Antibody Fv variants against ribosomal protein uL29

The target is large ribosomal subunit protein uL29 from Acetobacteraceae.

Target sequence: MSKIKADTYKIEELRGKSVDELRALLVELKKEQINQRFRLATSQQESTAEIAVVRKAVARIKLLLGEERRKNNSAAPKASAAQS

Starting antibody Fv: VH: QVQLQESGPGLVKPSETLSLTCTVSGFLDSDSQLHWVRQAPGKGLEWLGVIFHSGRAKYNTPFTSRLTISVDTSKNQFSLKLSSVTAADTAVYYCARLYRVALEHWGQGTLVTVSS VL: EIVLTQSPDFQSVTPKEKVTITCRASQSILNLLHWYQQKPDQSPKLLIKHTSELLSGIPSRFSGSGSGTDFTLTINSLEAEDAATYYCQQSLRQPLTFGQGTKLEIK

This is the structural model for those sequences.
Amino acid sequence: MSKIKADTYKIEELRGKSVDELRALLVELKKEQINQRFRLATSQQESTAEIAVVRKAVARIKLLLGEERRKNNSAAPKASAAQS
Amino acid sequence: QVQLQESGPGLVKPSETLSLTCTVSGFLDSDSQLHWVRQAPGKGLEWLGVIFHSGRAKYNTPFTSRLTISVDTSKNQFSLKLSSVTAADTAVYYCARLYRVALEHWGQGTLVTVSS
Amino acid sequence: EIVLTQSPDFQSVTPKEKVTITCRASQSILNLLHWYQQKPDQSPKLLIKHTSELLSGIPSRFSGSGSGTDFTLTINSLEAEDAATYYCQQSLRQPLTFGQGTKLEIK
Repeated sequence: MSKIKADTYKIEELRGKSVDELRALLVELKKEQINQRFRLATSQQESTAEIAVVRKAVARIKLLLGEERRKNNSAAPKASAAQS
Repeated sequence: QVQLQESGPGLVKPSETLSLTCTVSGFLDSDSQLHWVRQAPGKGLEWLGVIFHSGRAKYNTPFTSRLTISVDTSKNQFSLKLSSVTAADTAVYYCARLYRVALEHWGQGTLVTVSS
Repeated sequence: EIVLTQSPDFQSVTPKEKVTITCRASQSILNLLHWYQQKPDQSPKLLIKHTSELLSGIPSRFSGSGSGTDFTLTINSLEAEDAATYYCQQSLRQPLTFGQGTKLEIK
């Protein structure tokens, strides 16, 4: 039985999360990437599909966090080299 | 400090609509989510759904045809409506606020009994 | 849907003893597992978030551990006020789900 399921990290599921939830999840997924790399180096990783799931999840979360940053930037004056 | 309080009729007849309000006082940020959870007498906790500050809601699968969660931003009030109730819907209903990653703030709960 | 299975369902415990409650998830929930305490006629109270983060005001005799699919709530020296039902809950995926509960009683 797979421990990491791709359906959990589809974009629609991730859009139901707040920025704080997305950041917390990103931290946990990055920890999992490190663990997967270690298991691969010691021949203990049994599924390469789970590696791809985690990689794609990280990319999707970064995309969503970037979208939120751009929304905030459009709502506020942009800083420049001549800041007051 | 965030405080939540559920209110509504404690008795509802079968086939009618159960209607509850959660009144929120204190500070809510844009990352806050308001959840509804119920607990049948002597049973465990069952998640019903969530509403975001935007007004978007999501529902647990068994309730998608009967449940509506909404917000009235002018009154800081969140509403739950559950249609076509039966005795199986008798429960204590809680509103709870998810802050960061967990349900940190809970209302006191209100018992709703479905009976003729 | 992610199923959380707690063990034991019920335990009668002598004060001062160590209590261990387990929660097993049907799939990896990373560390997004939270513990709640519910005393009779009260709302649930968050004790531990994110597997092991003890909330302010919660006695240090409570601790949490685990990762992935296997999690543990420990009460190091049980006190009478700890008689309650304990629930684990995951926040990785909607629907949010709770374990079936573990009821602790004092002998």

All structures and effects on binding described here are computed estimates, and none has been tested by experiment.

The first variant changes L to W at light-chain position 32 in CDR-L1 (each chain is numbered sequentially), and it comes out behind the starting design in the prediction. The leucine only grazes target L25, and with tryptophan the antibody has no reliable placement. The double ring may be too bulky to sit against this helix. The starting design remains the template, the best design so far and the basis for the next change.

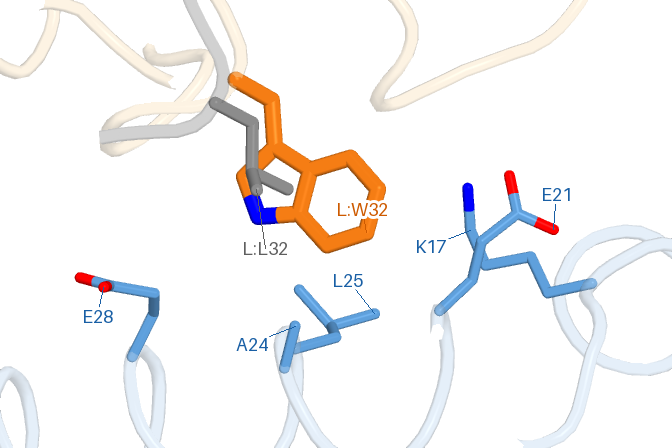
Light-chain L to W at position 32 near target A24, L25 and E28, with the old side chain gray, the new one orange and target residues blue. Here and below, any dashes link polar atoms that lie close in one sampled model; only those that persist from model to model count as bonds in the text.

With L to F at heavy-chain position 98, R to P at heavy-chain 100 and S to Y at light-chain 91, the modelled interface deteriorates. In the template, CDR-H3 residues L98 and R100 rest against target E21 and D20 respectively, and the backbone of light-chain S91 hydrogen-bonds to target K17. The variant's binding position is uncertain, and the effects of added bulk and a stiffer loop cannot be separated.

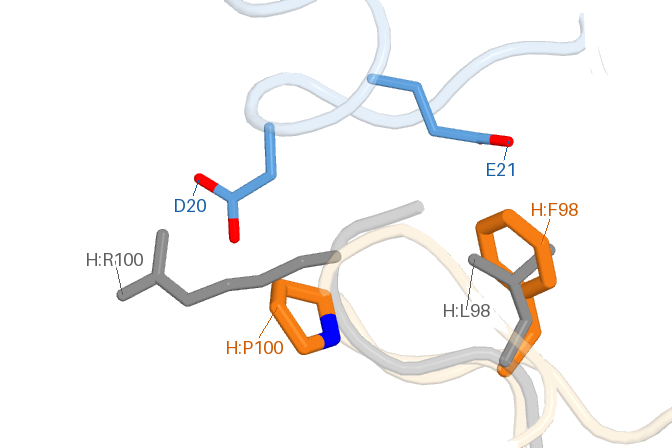
Heavy-chain L to F at 98 and R to P at 100, overlaid on the template's pose beside target D20 and E21.

Changing L to Q at light-chain position 92 puts the variant far behind in the prediction. This CDR-L3 leucine lies against target T8 and Y9 while its backbone hydrogen-bonds to target K17. Glutamine could offer the same backbone bond, yet no dependable complex emerges, suggesting that the nonpolar side chain matters.

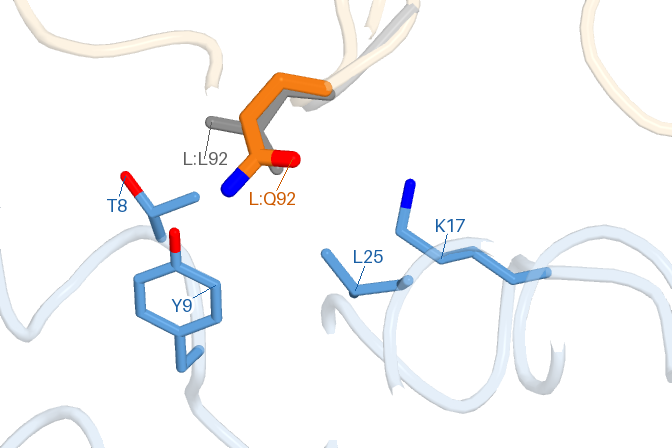
Light-chain L to Q at 92, overlaid on the template's pose with target T8, Y9, K17 and L25.

The modelled interface deteriorates sharply with R to H at heavy-chain position 100, Q to Y at light-chain 27 and L to R at light-chain 92. Besides the residues that meet target D20 and the T8 and Y9 patch, this replaces a CDR-L1 glutamine that touches target K5 and hydrogen-bonds to T8. The variant cannot be placed reliably. Losing the leucine is a plausible cause, though the other changes may contribute.

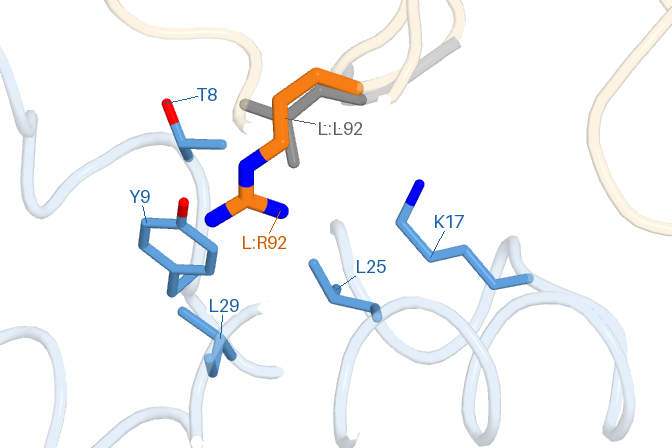
Light-chain L to R at 92, overlaid on the template's pose with target T8, Y9, K17, L25 and L29.

A change of L to F at light-chain position 32 improves the modelled interface. Where leucine only brushes target L25, phenylalanine lies against A24, L25 and E28 along the helix. A single aromatic ring appears to fill space that leucine leaves open and tryptophan would overfill. This variant becomes the template.

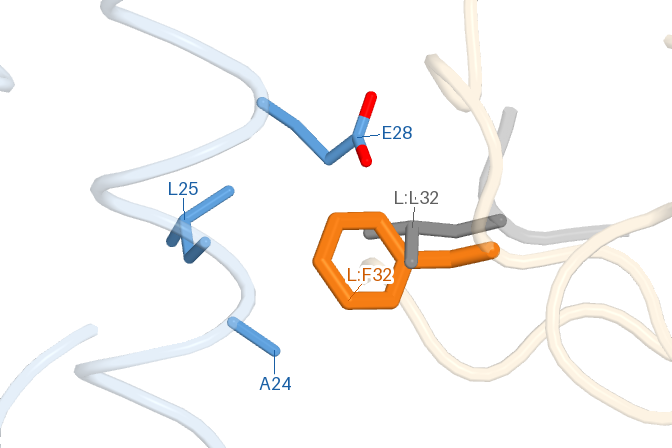
Light-chain L to F at 32 beside target A24, L25 and E28.

Combining Q to N at heavy-chain position 33, R to I at heavy-chain 100 and Q to E at light-chain 94 gives a variant that falls behind in the prediction. The antibody sits elsewhere on the target. Heavy-chain residue 33 exchanges its hydrogen bond to target E21 for bonding to Q44, and heavy-chain I100 meets target N35 and F38. Light-chain residue 94 loses its backbone bond to target E13 and only skims S43 and Q44. New contacts at another site need not mean a better design, and the template stays.

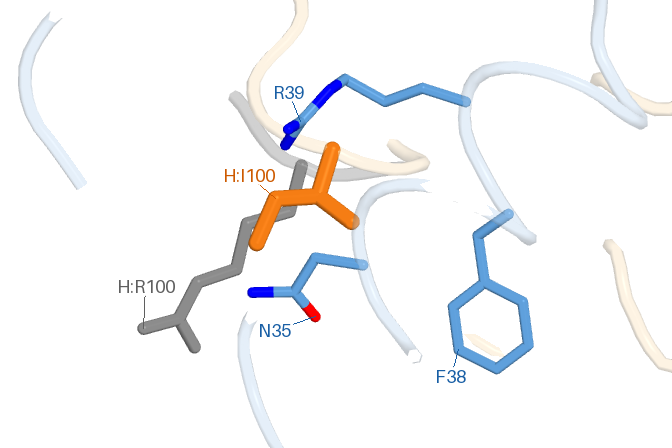
Heavy-chain R to I at 100 near target N35, F38 and R39, with the template overlaid on the variant's pose.

A variant with Y to L at heavy-chain position 99, L to T at light-chain 30 and R to Y at light-chain 93 comes out far behind in the prediction. In the template, heavy-chain Y99 has no consistent partner, light-chain L30 presses against target E28 and L29, and light-chain R93 lies along target D7 and T8, hydrogen-bonding to the latter. No trustworthy complex is obtained, and the cost cannot be assigned to one change.

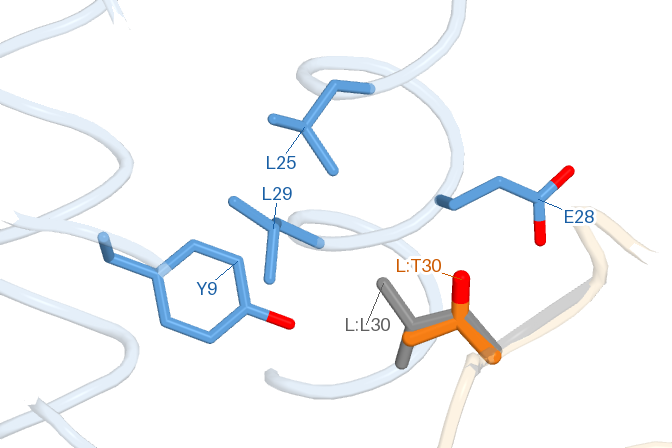
Light-chain L to T at 30, overlaid on the template's pose with target Y9, L25, E28 and L29.

On its own, L to V at light-chain position 30 makes the modelled interface deteriorate greatly. Valine still touches target E28 but loses L29, and the antibody shifts. Heavy-chain V101 gains contact with target E21 and the light-chain S91 backbone bonds to target K17, but heavy-chain Q33 and L98 let go of E21, and light-chain Q27 loses its bond to target T8. Nonpolar character alone seems insufficient here without leucine's reach.

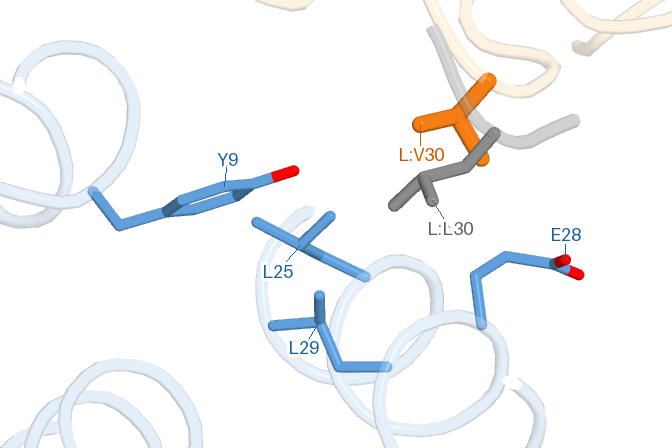
Light-chain L to V at 30 beside target Y9, L25, E28 and L29.

Together, D to S at heavy-chain position 31, R to P at heavy-chain 100 and L to R at light-chain 30 land far behind in the prediction. They replace a CDR-H1 contact with target S18, an arginine at the edge of the interface and the leucine that reaches target L29. The variant has no settled placement. A charge may fit poorly in the leucine's place, but that effect is not isolated.

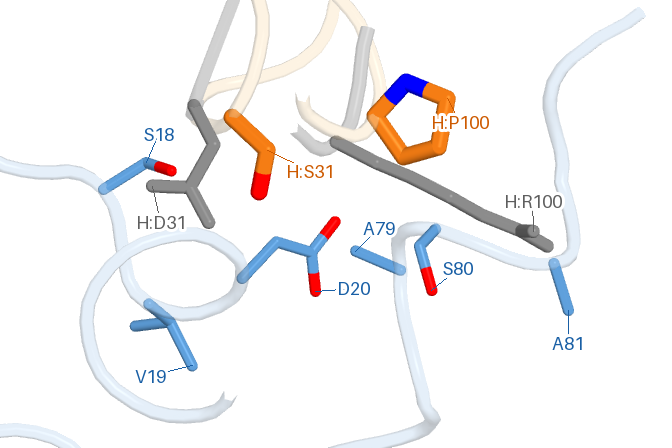
Heavy-chain D to S at 31 and R to P at 100, overlaid on the template's pose near target S18, V19 and D20.

With H to Y at heavy-chain position 53, in CDR-H2, the variant comes out ahead in the prediction and becomes the template. Neither residue holds a consistent contact with the target, so the contacts do not explain the gain.

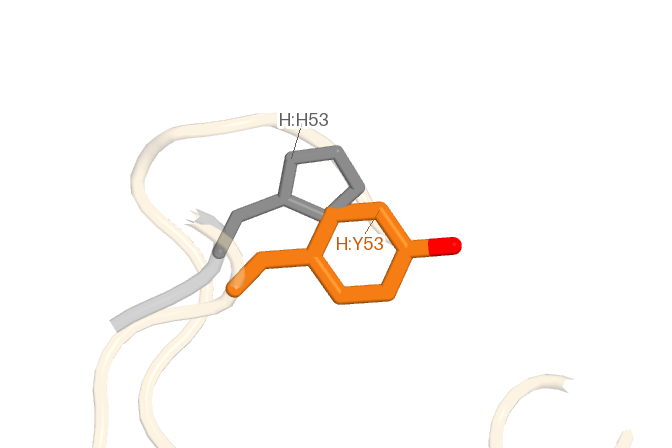
Heavy-chain H to Y at 53, with no target residue near enough to draw.

The modelled interface is about as good after H to N at light-chain position 50. The CDR-L2 histidine touches and hydrogen-bonds to target E28, whereas asparagine makes no lasting contact. That bond appears dispensable, perhaps because CDR-L1 also engages E28. The template keeps histidine.

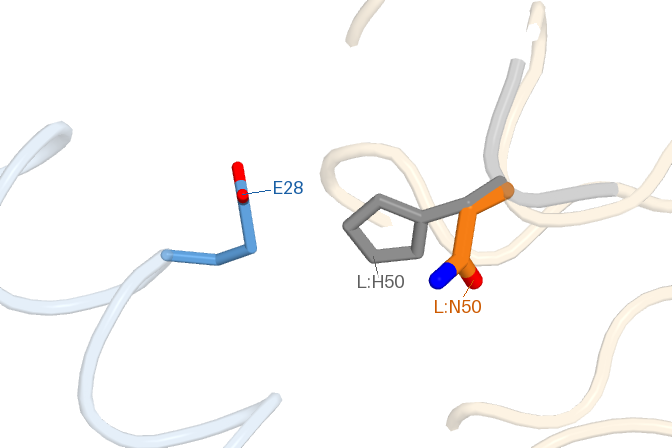
Light-chain H to N at 50 beside target E28.

Changing R to E at heavy-chain position 100 leaves the variant far behind in the prediction. Arginine only brushes target D20 and E21, yet with glutamate the binding position becomes uncertain. Repulsion from these acidic residues may add to the cost of losing arginine.

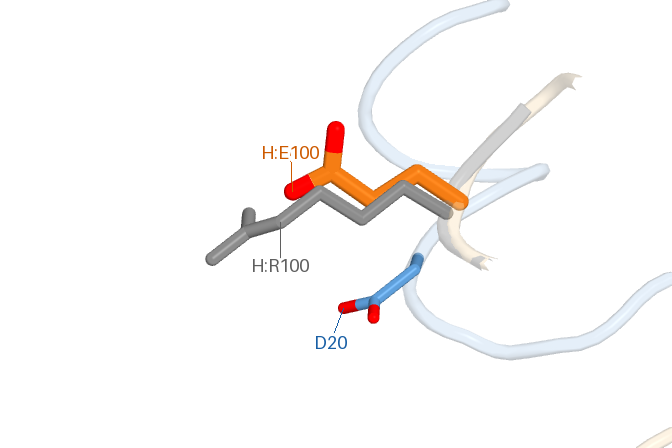
Heavy-chain R to E at 100, overlaid on the template's pose beside target D20.

The modelled interface deteriorates steeply with D to L at heavy-chain position 31, F to R at light-chain 32 and L to I at light-chain 92. The original residues respectively meet target S18, the helix face around L25, and the T8 and Y9 patch. No reliable complex results. Trading a ring for a charge or altering the leucine's branching could spoil packing, but no single change can be blamed.

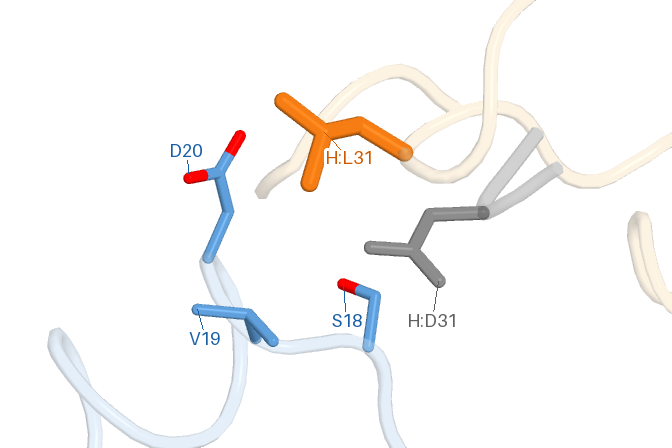
Heavy-chain D to L at 31, overlaid on the template's pose with target S18, V19 and D20.

A variant carrying only R to I at heavy-chain position 100 falls far behind in the prediction. Arginine's glancing contact with target D20 and E21 gives way to an uncertain placement. Isoleucine is uncharged, so repulsion cannot be the whole explanation at this position; the positive charge itself may help.

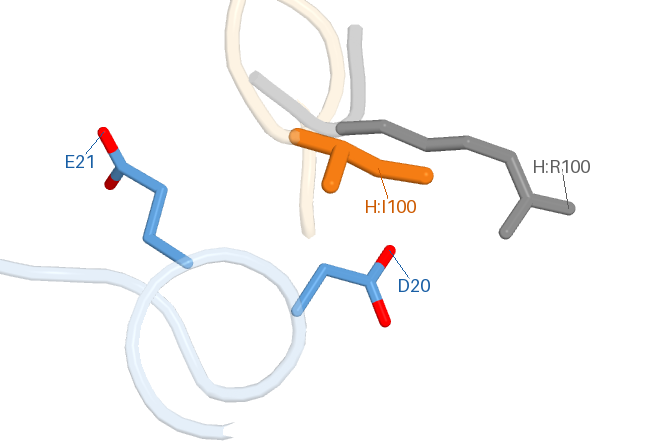
Heavy-chain R to I at 100, overlaid on the template's pose beside target D20 and E21.

After Q to R at light-chain position 94, the modelled interface improves. Glutamine only skims target E13 and G16, whereas arginine rests on G16 and hydrogen-bonds to its backbone. A long, positive donor plausibly suits the exposed carbonyls at the end of this helix. Heavy-chain D31 loses its contact with target S18, but the variant becomes the template.

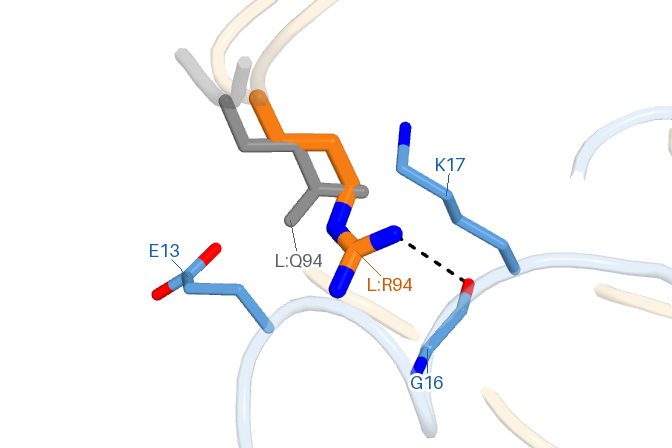
Light-chain Q to R at 94 beside target E13, G16 and K17.

Made alone, R to P at heavy-chain position 100 comes out far behind in the prediction. The template's arginine remains at the fringe of target D20 and E21, and the proline variant cannot be positioned with confidence. Lost charge attraction again fits, possibly compounded by a constrained CDR-H3 backbone.

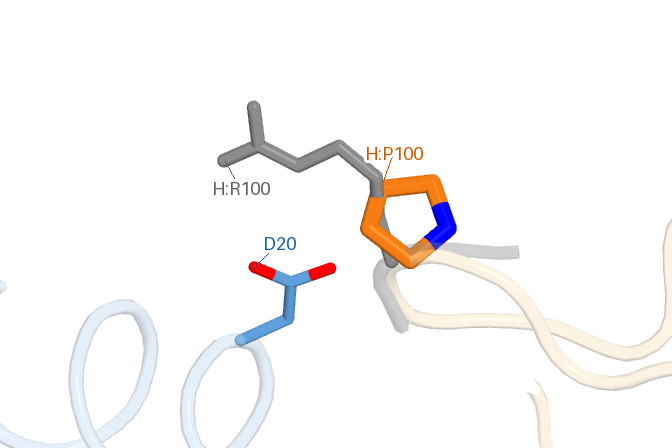
Heavy-chain R to P at 100, overlaid on the template's pose beside target D20.

Combining F to W at heavy-chain position 52, N to R at light-chain 31 and R to S at light-chain 93 brings the variant out ahead in the prediction, and all are kept. Where phenylalanine grazes target G16, tryptophan lies against it and hydrogen-bonds to its backbone, as its ring NH allows. Light-chain R31 still touches target E28 but loses asparagine's hydrogen bond and approaches the like charge of target K31. Light-chain S93 gives up arginine's hold on target D7 and T8, only brushing T8. Meanwhile, heavy-chain D31 regains target S18, and light-chain R94 moves its bond from the backbone of target G16 to that of E13. Tryptophan's new contacts look favorable, but no variant isolates their contribution.

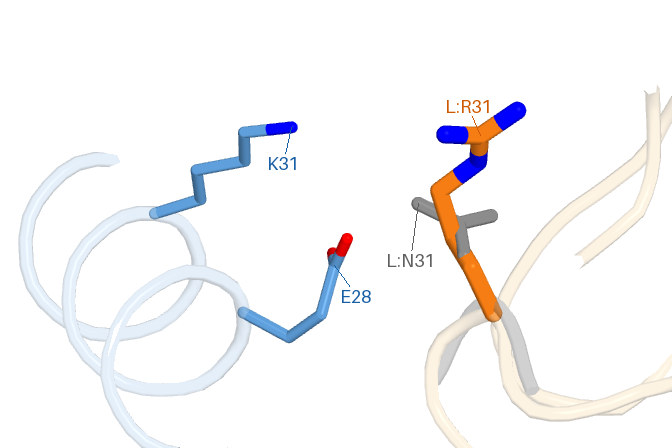
Light-chain N to R at 31 beside target E28 and K31.

This variant is the best overall, far ahead of the start in the prediction and with a confidently modelled interface. It carries heavy-chain W52 and Y53 and light-chain R31, F32, S93 and R94.

Final antibody Fv: VH: QVQLQESGPGLVKPSETLSLTCTVSGFLDSDSQLHWVRQAPGKGLEWLGVIWYSGRAKYNTPFTSRLTISVDTSKNQFSLKLSSVTAADTAVYYCARLYRVALEHWGQGTLVTVSS VL: EIVLTQSPDFQSVTPKEKVTITCRASQSILRFLHWYQQKPDQSPKLLIKHTSELLSGIPSRFSGSGSGTDFTLTINSLEAEDAATYYCQQSLSRPLTFGQGTKLEIK

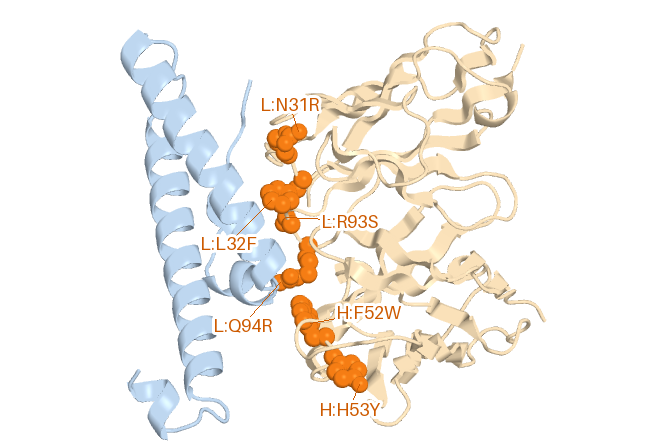
The whole final complex, with the target pale blue, the antibody pale orange and side chains that differ from the start as orange spheres.

Against this target, the predictions favor a nonpolar light-chain core: leucine at 30 reaching target L29, phenylalanine at 32 over A24, L25 and E28, and leucine at 92 against T8, Y9 and L25. They favor hydrogen-bond donors facing the target backbone at E13 and G16, namely light-chain R94 and, less certainly, heavy-chain W52. They also favor keeping heavy-chain R100 near target D20 and E21 despite its scant contact, and heavy-chain Y53 for reasons the contacts leave open. The best model retains heavy-chain Q33 and L98 on target E21 and light-chain Q27 and S28 on the target's N-terminal stretch, though none is changed alone. The changes they disfavor are valine at light-chain 30, tryptophan at light-chain 32, a polar side chain at light-chain 92, and an acidic or nonpolar replacement for heavy-chain R100.